# A nanobody against a DUF1905 protein: helix, strands and the groove they offer

This site posed a mixed chemical problem. On the target, a DUF1905 domain-containing protein from Burkholderiaceae, hydrophobic strand residues lay beside a helix bearing charged side chains. A binder had to cover the nonpolar surface without leaving nearby polar groups unpaired.

Target sequence: MKRIYTYKGFEIAVELEPVWEASGNITLLPPRGFIAVVHIRTAGATRLMIAPIRLTADNQQPFATEAAALMAGFSAGQRVVDDTLVQ

Starting nanobody: QVQLQESGGGLVQAGGSLRLSCAASGRTDSIRRMGWYRQAPGKERELVATIFRGGITNYADSVRGRFTIARDNAKNTVYLQMNSLNPEDTAVYYCNAQSFNRRSLTFYDYWGQGTQVTVSS

The two are predicted to dock like this:
Amino acid sequence: MKRIYTYKGFEIAVELEPVWEASGNITLLPPRGFIAVVHIRTAGATRLMIAPIRLTADNQQPFATEAAALMAGFSAGQRVVDDTLVQ
Amino acid sequence: QVQLQESGGGLVQAGGSLRLSCAASGRTDSIRRMGWYRQAPGKERELVATIFRGGITNYADSVRGRFTIARDNAKNTVYLQMNSLNPEDTAVYYCNAQSFNRRSLTFYDYWGQGTQVTVSS
Repeated sequence: MKRIYTYKGFEIAVELEPVWEASGNITLLPPRGFIAVVHIRTAGATRLMIAPIRLTADNQQPFATEAAALMAGFSAGQRVVDDTLVQ
Repeated sequence: QVQLQESGGGLVQAGGSLRLSCAASGRTDSIRRMGWYRQAPGKERELVATIFRGGITNYADSVRGRFTIARDNAKNTVYLQMNSLNPEDTAVYYCNAQSFNRRSLTFYDYWGQGTQVTVSS
């Protein structure tokens, strides 16, 4: 899943990366969580702002839900943009 | 322009620790992010850790929990504390700084010369 938001002249793209259980048994399991991968660039620019930010929840655990991962990714992206624009 | 000077690399046994330092000089007021990348022989350069001006940190999954990036705000210096090193961490480590030019709305990257980290078994 990938969502793109425009914020203060930047594009913030949040892509979710599912984290699967490691198992020795053959089972069908849902992902145990999601990593939020945040990409930031100036709108209309051909070059990306540097390597993506990979976000986890507290204690370095994946986010429990897609919604939590997306919200965290957008919030972090907004903070990075705000910090970029400060003199 | 921004100049980056790295230090702290070397040879260490598996399980050991090293601390890398990178001092930025020149037009440092425009720096928005600093960090470390690494490149092992035959591999592409990869992100290790970065820290943004506002304190947000970013780590590669392979180093998360073992490496810590920190910034000394007073000296425009970033540090990479590398603990629990293993032979797969062997690489040339490059300091990186990214600046933002508000007039051109452009990000510029600056790179150090690289410092070798070698982890023996």

All structures and binding effects described here were inferred by computation, not observed. Numbering is sequential along each chain rather than by an antibody scheme. Each variant was made from, and compared with, the baseline, meaning the best design up to that point.

## CDR2 across the strand and helix

For the Asn58Arg/Phe100Leu variant, predicted affinity fell relative to the baseline. The binder's Asn58, in CDR2, had hydrogen-bonded to the backbone of target Pro52 and Arg54, while its Phe100, in CDR3, had rested on target Phe10 and Thr84. The variant had no reliable pose, and neither swap could be singled out.

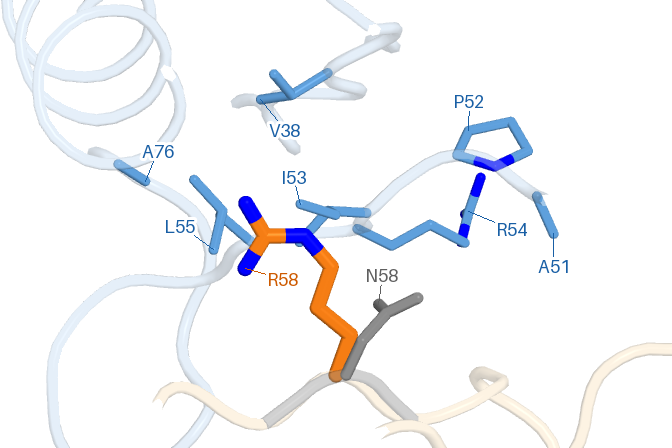
Asn58Arg laid onto the earlier pose near target Pro52, Ile53 and Arg54, with the old side chain gray, the new one orange and the target blue. These views use one predicted model apiece and draw its polar contacts as dashes; the text goes by what most predictions agree on, which may be fewer bonds.

In the Phe52Trp variant, predicted recognition of the target was greatly improved. Phenylalanine at this CDR2 position had touched target Ile53 and Val80. Tryptophan kept both and reached Ile50, so its larger ring probably filled the hydrophobic space between strand and helix more completely. The binder also gained contacts with target Asp83 and Gln60, while giving up those with Phe10 and Pro52. This became the baseline.

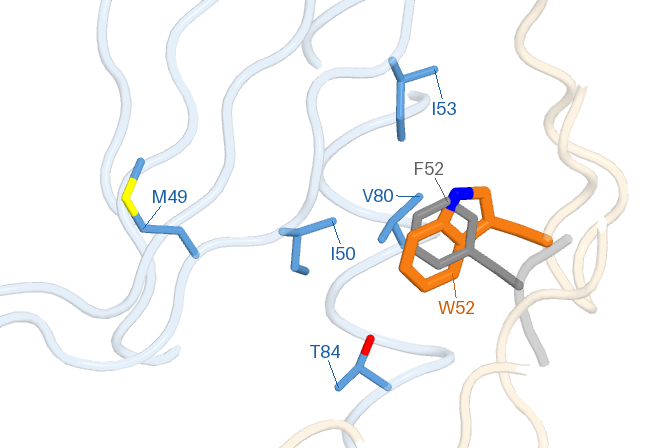
Phe52Trp among target Ile50, Ile53 and Val80.

Computed affinity after Gly54Ser/Tyr108Ile improved. The binder's Gly54 had bonded to target Asp83 through its backbone alone. Serine kept that bond, added its hydroxyl as a partner for Asp83, and engaged target Arg79. Position 108, in CDR3, made no lasting contact either way, so serine was the likelier contributor, though it was not tested alone. Both swaps were carried forward.

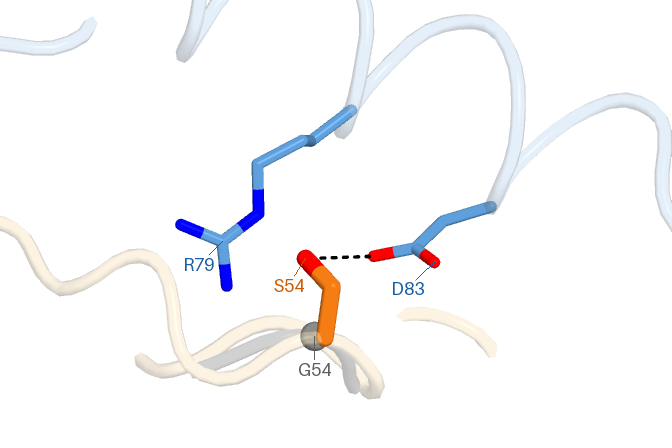
Gly54Ser beside target Arg79 and Asp83.

For the Ile56Val/Leu105Met variant, predicted affinity rose. The smaller valine retained isoleucine's contacts with target Ile53, Ala76, Arg79 and Val80. In CDR3, Leu105 had only grazed target Leu48, whereas methionine settled against Thr46. The binder's Arg53 gained a backbone bond to target Asp83 as its Ser54 lost one to Arg79. The credit could not be divided, and the pair entered the baseline.

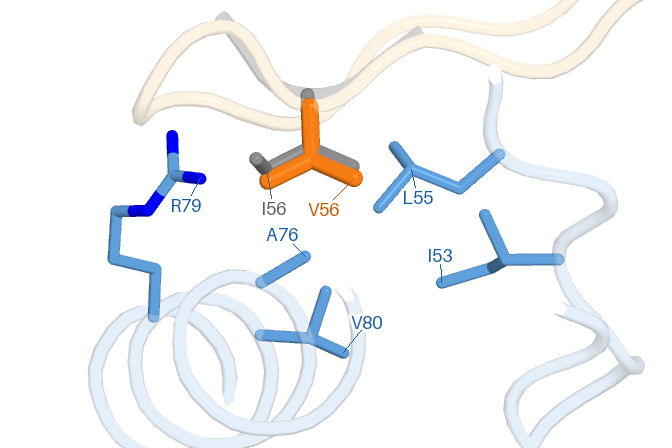
Ile56Val facing target Ile53, Ala76, Arg79 and Val80.

In the Val56Trp variant, modelled recognition was far poorer than in the baseline. Tryptophan reached target Leu55 but left Arg79 and Val80. The pose shifted, and the binder's Arg32 and Arg53 lost their existing bonds to target Asp83, although Arg53 formed new ones. A site that accommodated valine and isoleucine apparently had too little room for an indole.

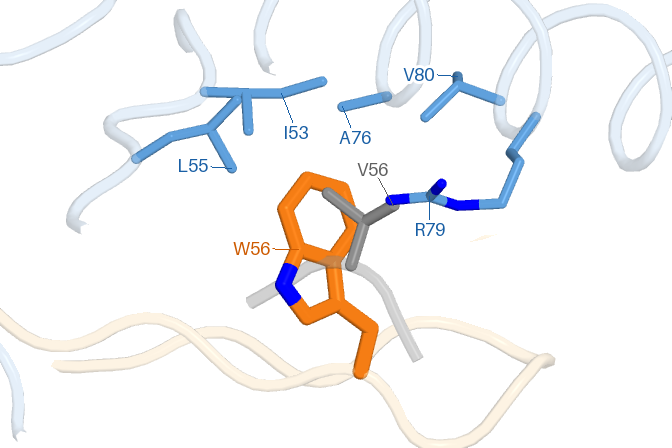
Val56Trp near target Ile53, Leu55, Ala76, Arg79 and Val80.

## CDR1 and the CDR3 loop

Predicted affinity after Arg33Glu was sharply reduced. This CDR1 arginine had merely brushed target Ala51, and glutamate made no stable contact. In CDR3, Met105 lost target Thr46 and Phe107 lost Thr84. Reversing the charge may have disturbed the neighboring loop, but the residue's own contacts did not explain the drop.

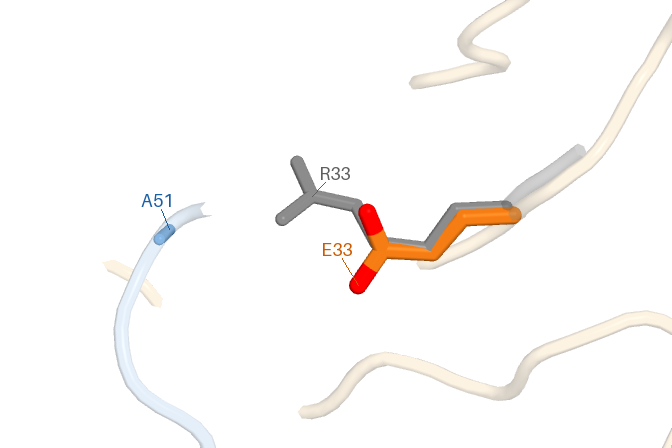
Arg33Glu near target Ala51.

For the Arg32Phe variant, computed affinity fell steeply. The binder's Arg32, also in CDR1, had hydrogen-bonded to the backbone of target Asp83, Thr84 and Val86, where the helix ends. Such helix ends expose carbonyl oxygens that suit a positively charged donor. Phenylalanine lay against Asp83 and Thr84 but could supply none of those bonds, which likely accounted for the loss.

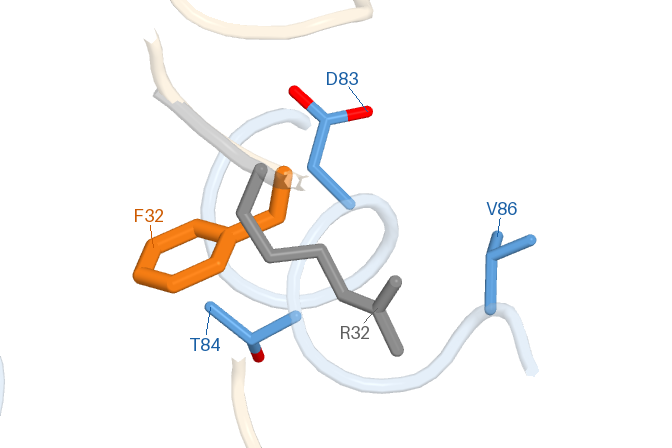
Arg32Phe at target Asp83, Thr84 and Val86.

In the Ser104Glu variant, predicted recognition was about equal to that of the baseline. Neither side chain at this CDR3 position held a contact with the target, so the added charge presumably faced solvent. The swap was not retained.

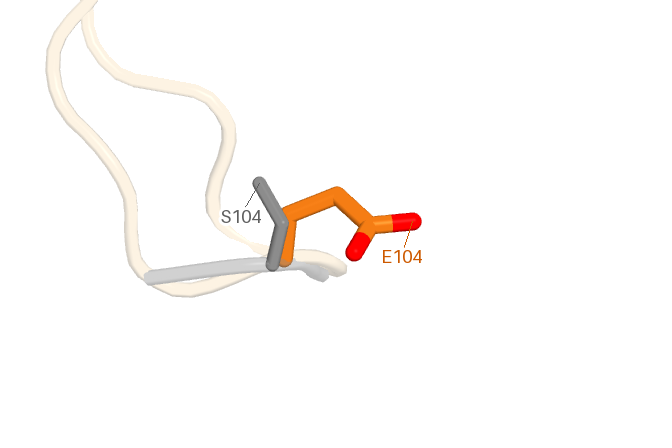
Ser104Glu, with no target residue close enough to be drawn.

## The hydrophobic patch and its rim

Modelled affinity after Trp52Leu/Phe100Trp was much reduced. In the baseline, Trp52 lay against target Ile50, Val80 and Asp83, and Phe100 against target Leu48 and Thr84. No dependable pose emerged for the variant. Leucine may have underfilled one site or tryptophan crowded the other.

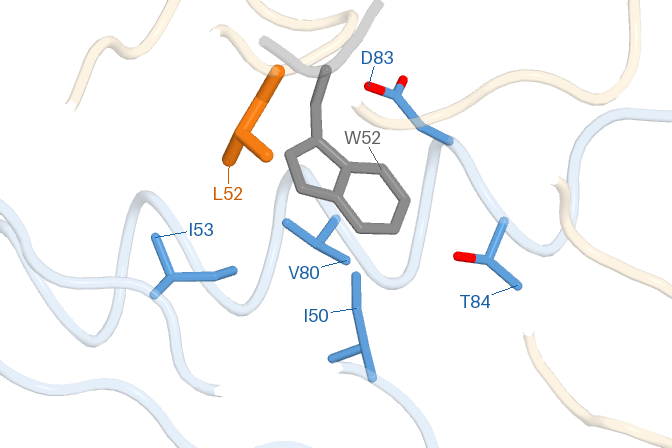
Trp52Leu among target Ile50, Ile53, Val80, Asp83 and Thr84.

For the Arg53Ala/Phe100His variant, predicted affinity dropped far below the baseline. The binder's Arg53, in CDR2, had made a backbone bond to target Asp83, which alanine scarcely touched. Histidine bonded to the backbone of target Thr84 but lost Leu48, and the binder's Arg32 lost its hold on Thr84. With both loops altered, this variant alone could not assign the cause.

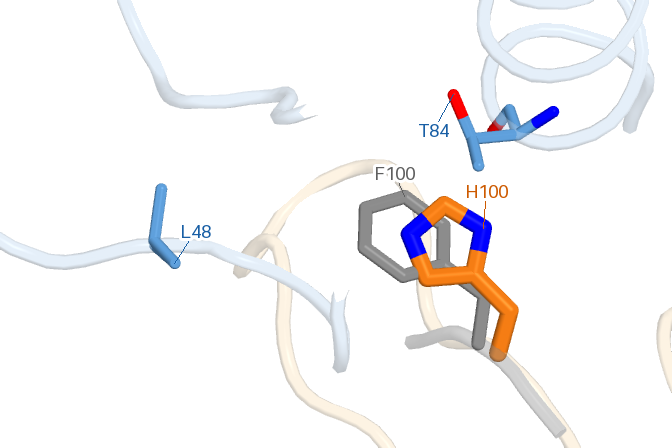
Phe100His beside target Leu48 and Thr84.

In the Val56Thr/Arg102Thr variant, computed recognition was far poorer, and the pose was uncertain. Threonine resembles valine in shape but would bring a hydroxyl to the largely nonpolar surface of target Ile53, Ala76 and Val80. The binder's Arg102, in CDR3, had bonded to the backbone of target Leu85 and lain along Gln87, probably beyond threonine's reach. Either change could have mattered.

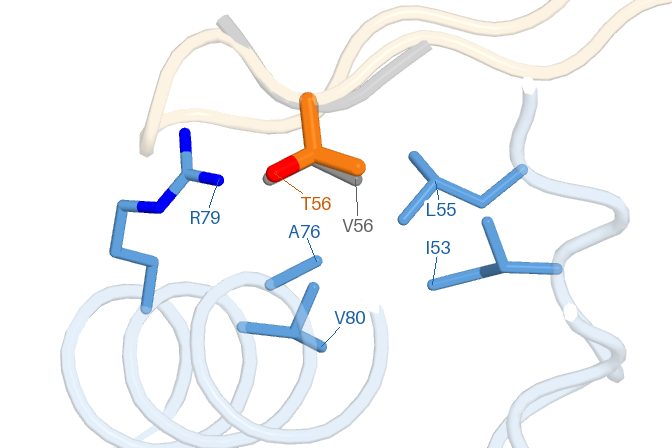
Val56Thr laid onto the earlier pose, near target Ile53, Ala76, Arg79 and Val80.

Predicted affinity after Trp52Phe/Tyr59Gln was greatly reduced, and no trustworthy pose was found. The variant gave up the indole that had covered target Ile50 and the CDR2 tyrosine that had leaned on target Gln60. The result agreed with the earlier advantage of tryptophan, but the starting design had docked with Phe52, so the smaller ring might not have been the whole cause.

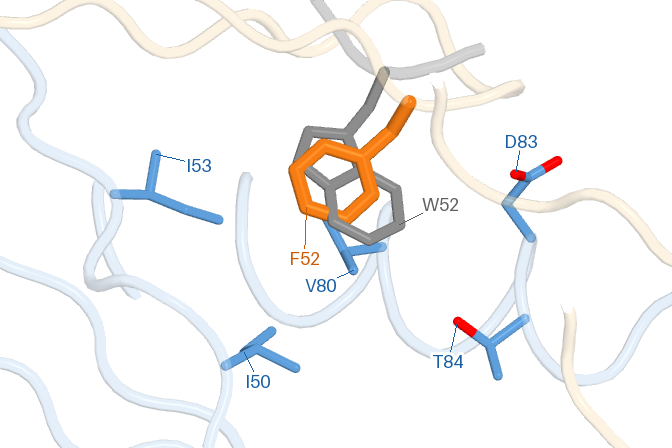
Trp52Phe among target Ile50, Ile53, Val80, Asp83 and Thr84.

For the Arg32Asn/Phe107Tyr variant, modelled affinity fell sharply, again without a reliable pose. Asparagine can donate hydrogen bonds, but it lacks arginine's length and charge for spanning the helix end. The binder's Phe107 had sat against target Leu48, Ile50 and Thr84, where a tyrosine hydroxyl might have gone unpaired. The two effects were not separated.

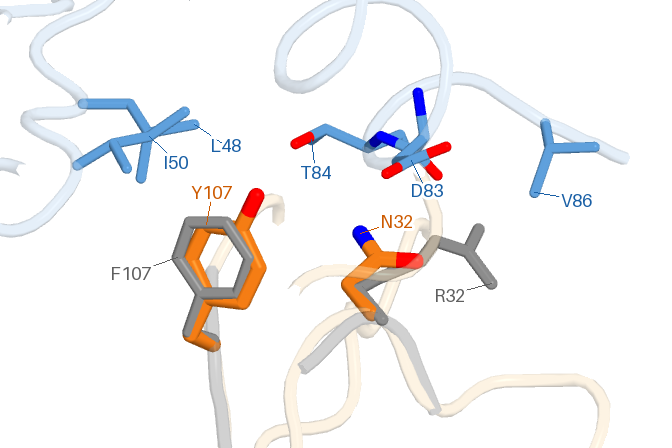
Arg32Asn/Phe107Tyr laid onto the earlier pose, near target Leu48, Ile50, Asp83, Thr84 and Val86.

## Around the end of the helix

In the Arg53Phe/Tyr59Asn variant, predicted recognition was much poorer than in the baseline. Neither new residue kept a steady contact, so the backbone bond to target Asp83 and the packing against target Gln60 both disappeared. The binder's framework Arg64 also left target Thr56. Support thus seemed to weaken at two separate edges of the interface.

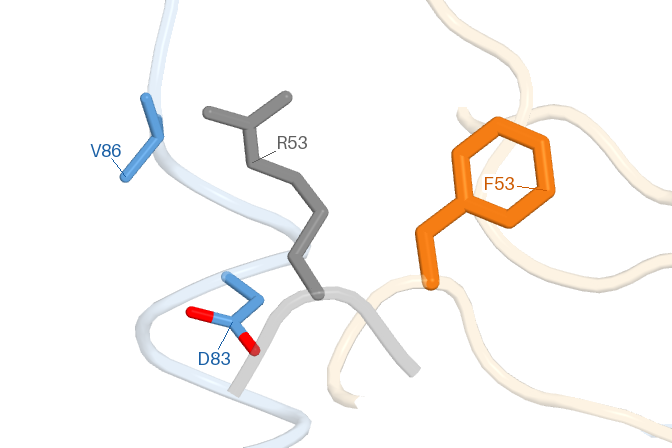
Arg53Phe near target Asp83 and Val86.

Computed affinity after Arg32Val/Arg53Thr was strongly reduced. Threonine made a hydrogen bond to target Asp83 in place of Arg53's backbone bond, but valine only skimmed Asp83 and Thr84. As with phenylalanine at position 32, the bonds to the helix end vanished. That was the likelier cause, although the second swap also removed a positive charge near the target's aspartate.

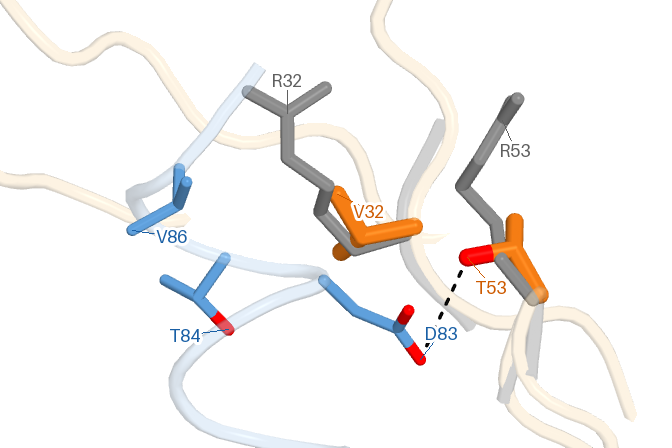
Arg32Val/Arg53Thr at target Asp83, Thr84 and Val86.

For the Phe100His variant, predicted affinity fell far below the baseline. Histidine again traded packing on target Leu48 for a bond to the Thr84 backbone, and the binder's Arg32 again lost Thr84. This swap was therefore enough for a large drop without Arg53Ala. The new bond probably came at the expense of arginine's, while nonpolar contact was also sacrificed.

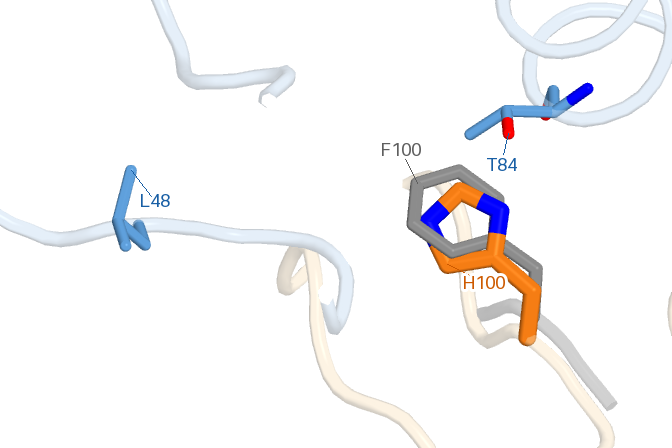
Phe100His on its own, beside target Leu48 and Thr84.

## Along the strand edge

In the Asn58Trp variant, modelled recognition was far poorer. Asparagine had touched target Ile53 and bonded to the Arg54 backbone. Tryptophan bonded to the Pro52 backbone instead and covered Pro52, Ile53 and Arg54. However, the binder's Arg53 and Ser54 lost bonds to target Asp83, suggesting that extra bulk at the strand pried CDR2 from the helix.

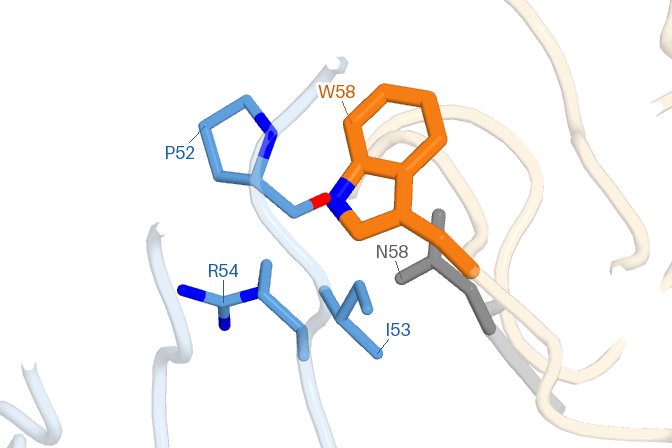
Asn58Trp against target Pro52, Ile53 and Arg54.

Predicted affinity after Arg33Trp/Tyr59Ser was greatly reduced. Tryptophan packed against target Ile50 and Ala51, more than arginine had done, while serine lost target Gln60. The pose moved, giving CDR3 contacts with target Met49 and Phe10 but breaking the bonds from the binder's Arg32 and Arg53 to target Asp83. The added packing apparently did not compensate, though neither swap was isolated.

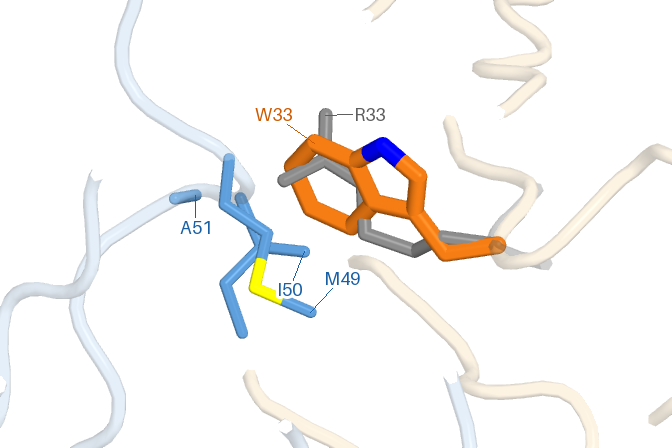
Arg33Trp near target Met49, Ile50 and Ala51, with the old binder laid onto the new pose.

## The whole interface

The best design overall combined Phe52Trp, Gly54Ser, Ile56Val, Leu105Met and Tyr108Ile. It had a confidently modelled interface and was predicted to bind far better than the starting nanobody.

Final sequence: QVQLQESGGGLVQAGGSLRLSCAASGRTDSIRRMGWYRQAPGKERELVATIWRSGVTNYADSVRGRFTIARDNAKNTVYLQMNSLNPEDTAVYYCNAQSFNRRSMTFIDYWGQGTQVTVSS

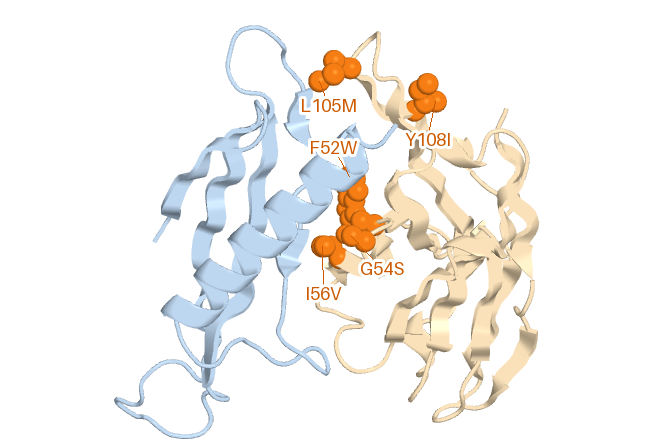
The final complex, with the target pale blue, the binder pale orange and the side chains that differ from the start shown as orange spheres.

The predictions favored hydrophobic side chains sized to their sites: tryptophan at binder position 52 against target Ile50 and Val80, a compact aliphatic residue at 56 between strand and helix, and phenylalanine at 100 over target Leu48 and Thr84. Phe107 and Met105 extended that surface, though neither was tested alone.

Around this core, the models favored hydrogen bonds to the helix end, above all from the binder's Arg32, supported by the Arg53 backbone and the small Ser54 at target Asp83. Asparagine suited binder position 58 on the strand edge. Arg53, Tyr59 and Arg102 were changed only in pairs, so the case for keeping them was less direct.

The predictions argued against tryptophan at binder positions 56 or 58, histidine at 100, a negative charge at 33, and nonpolar replacements for Arg32. They favored added packing only where the binder's hold on the helix end, around target Asp83 and Thr84, stayed intact.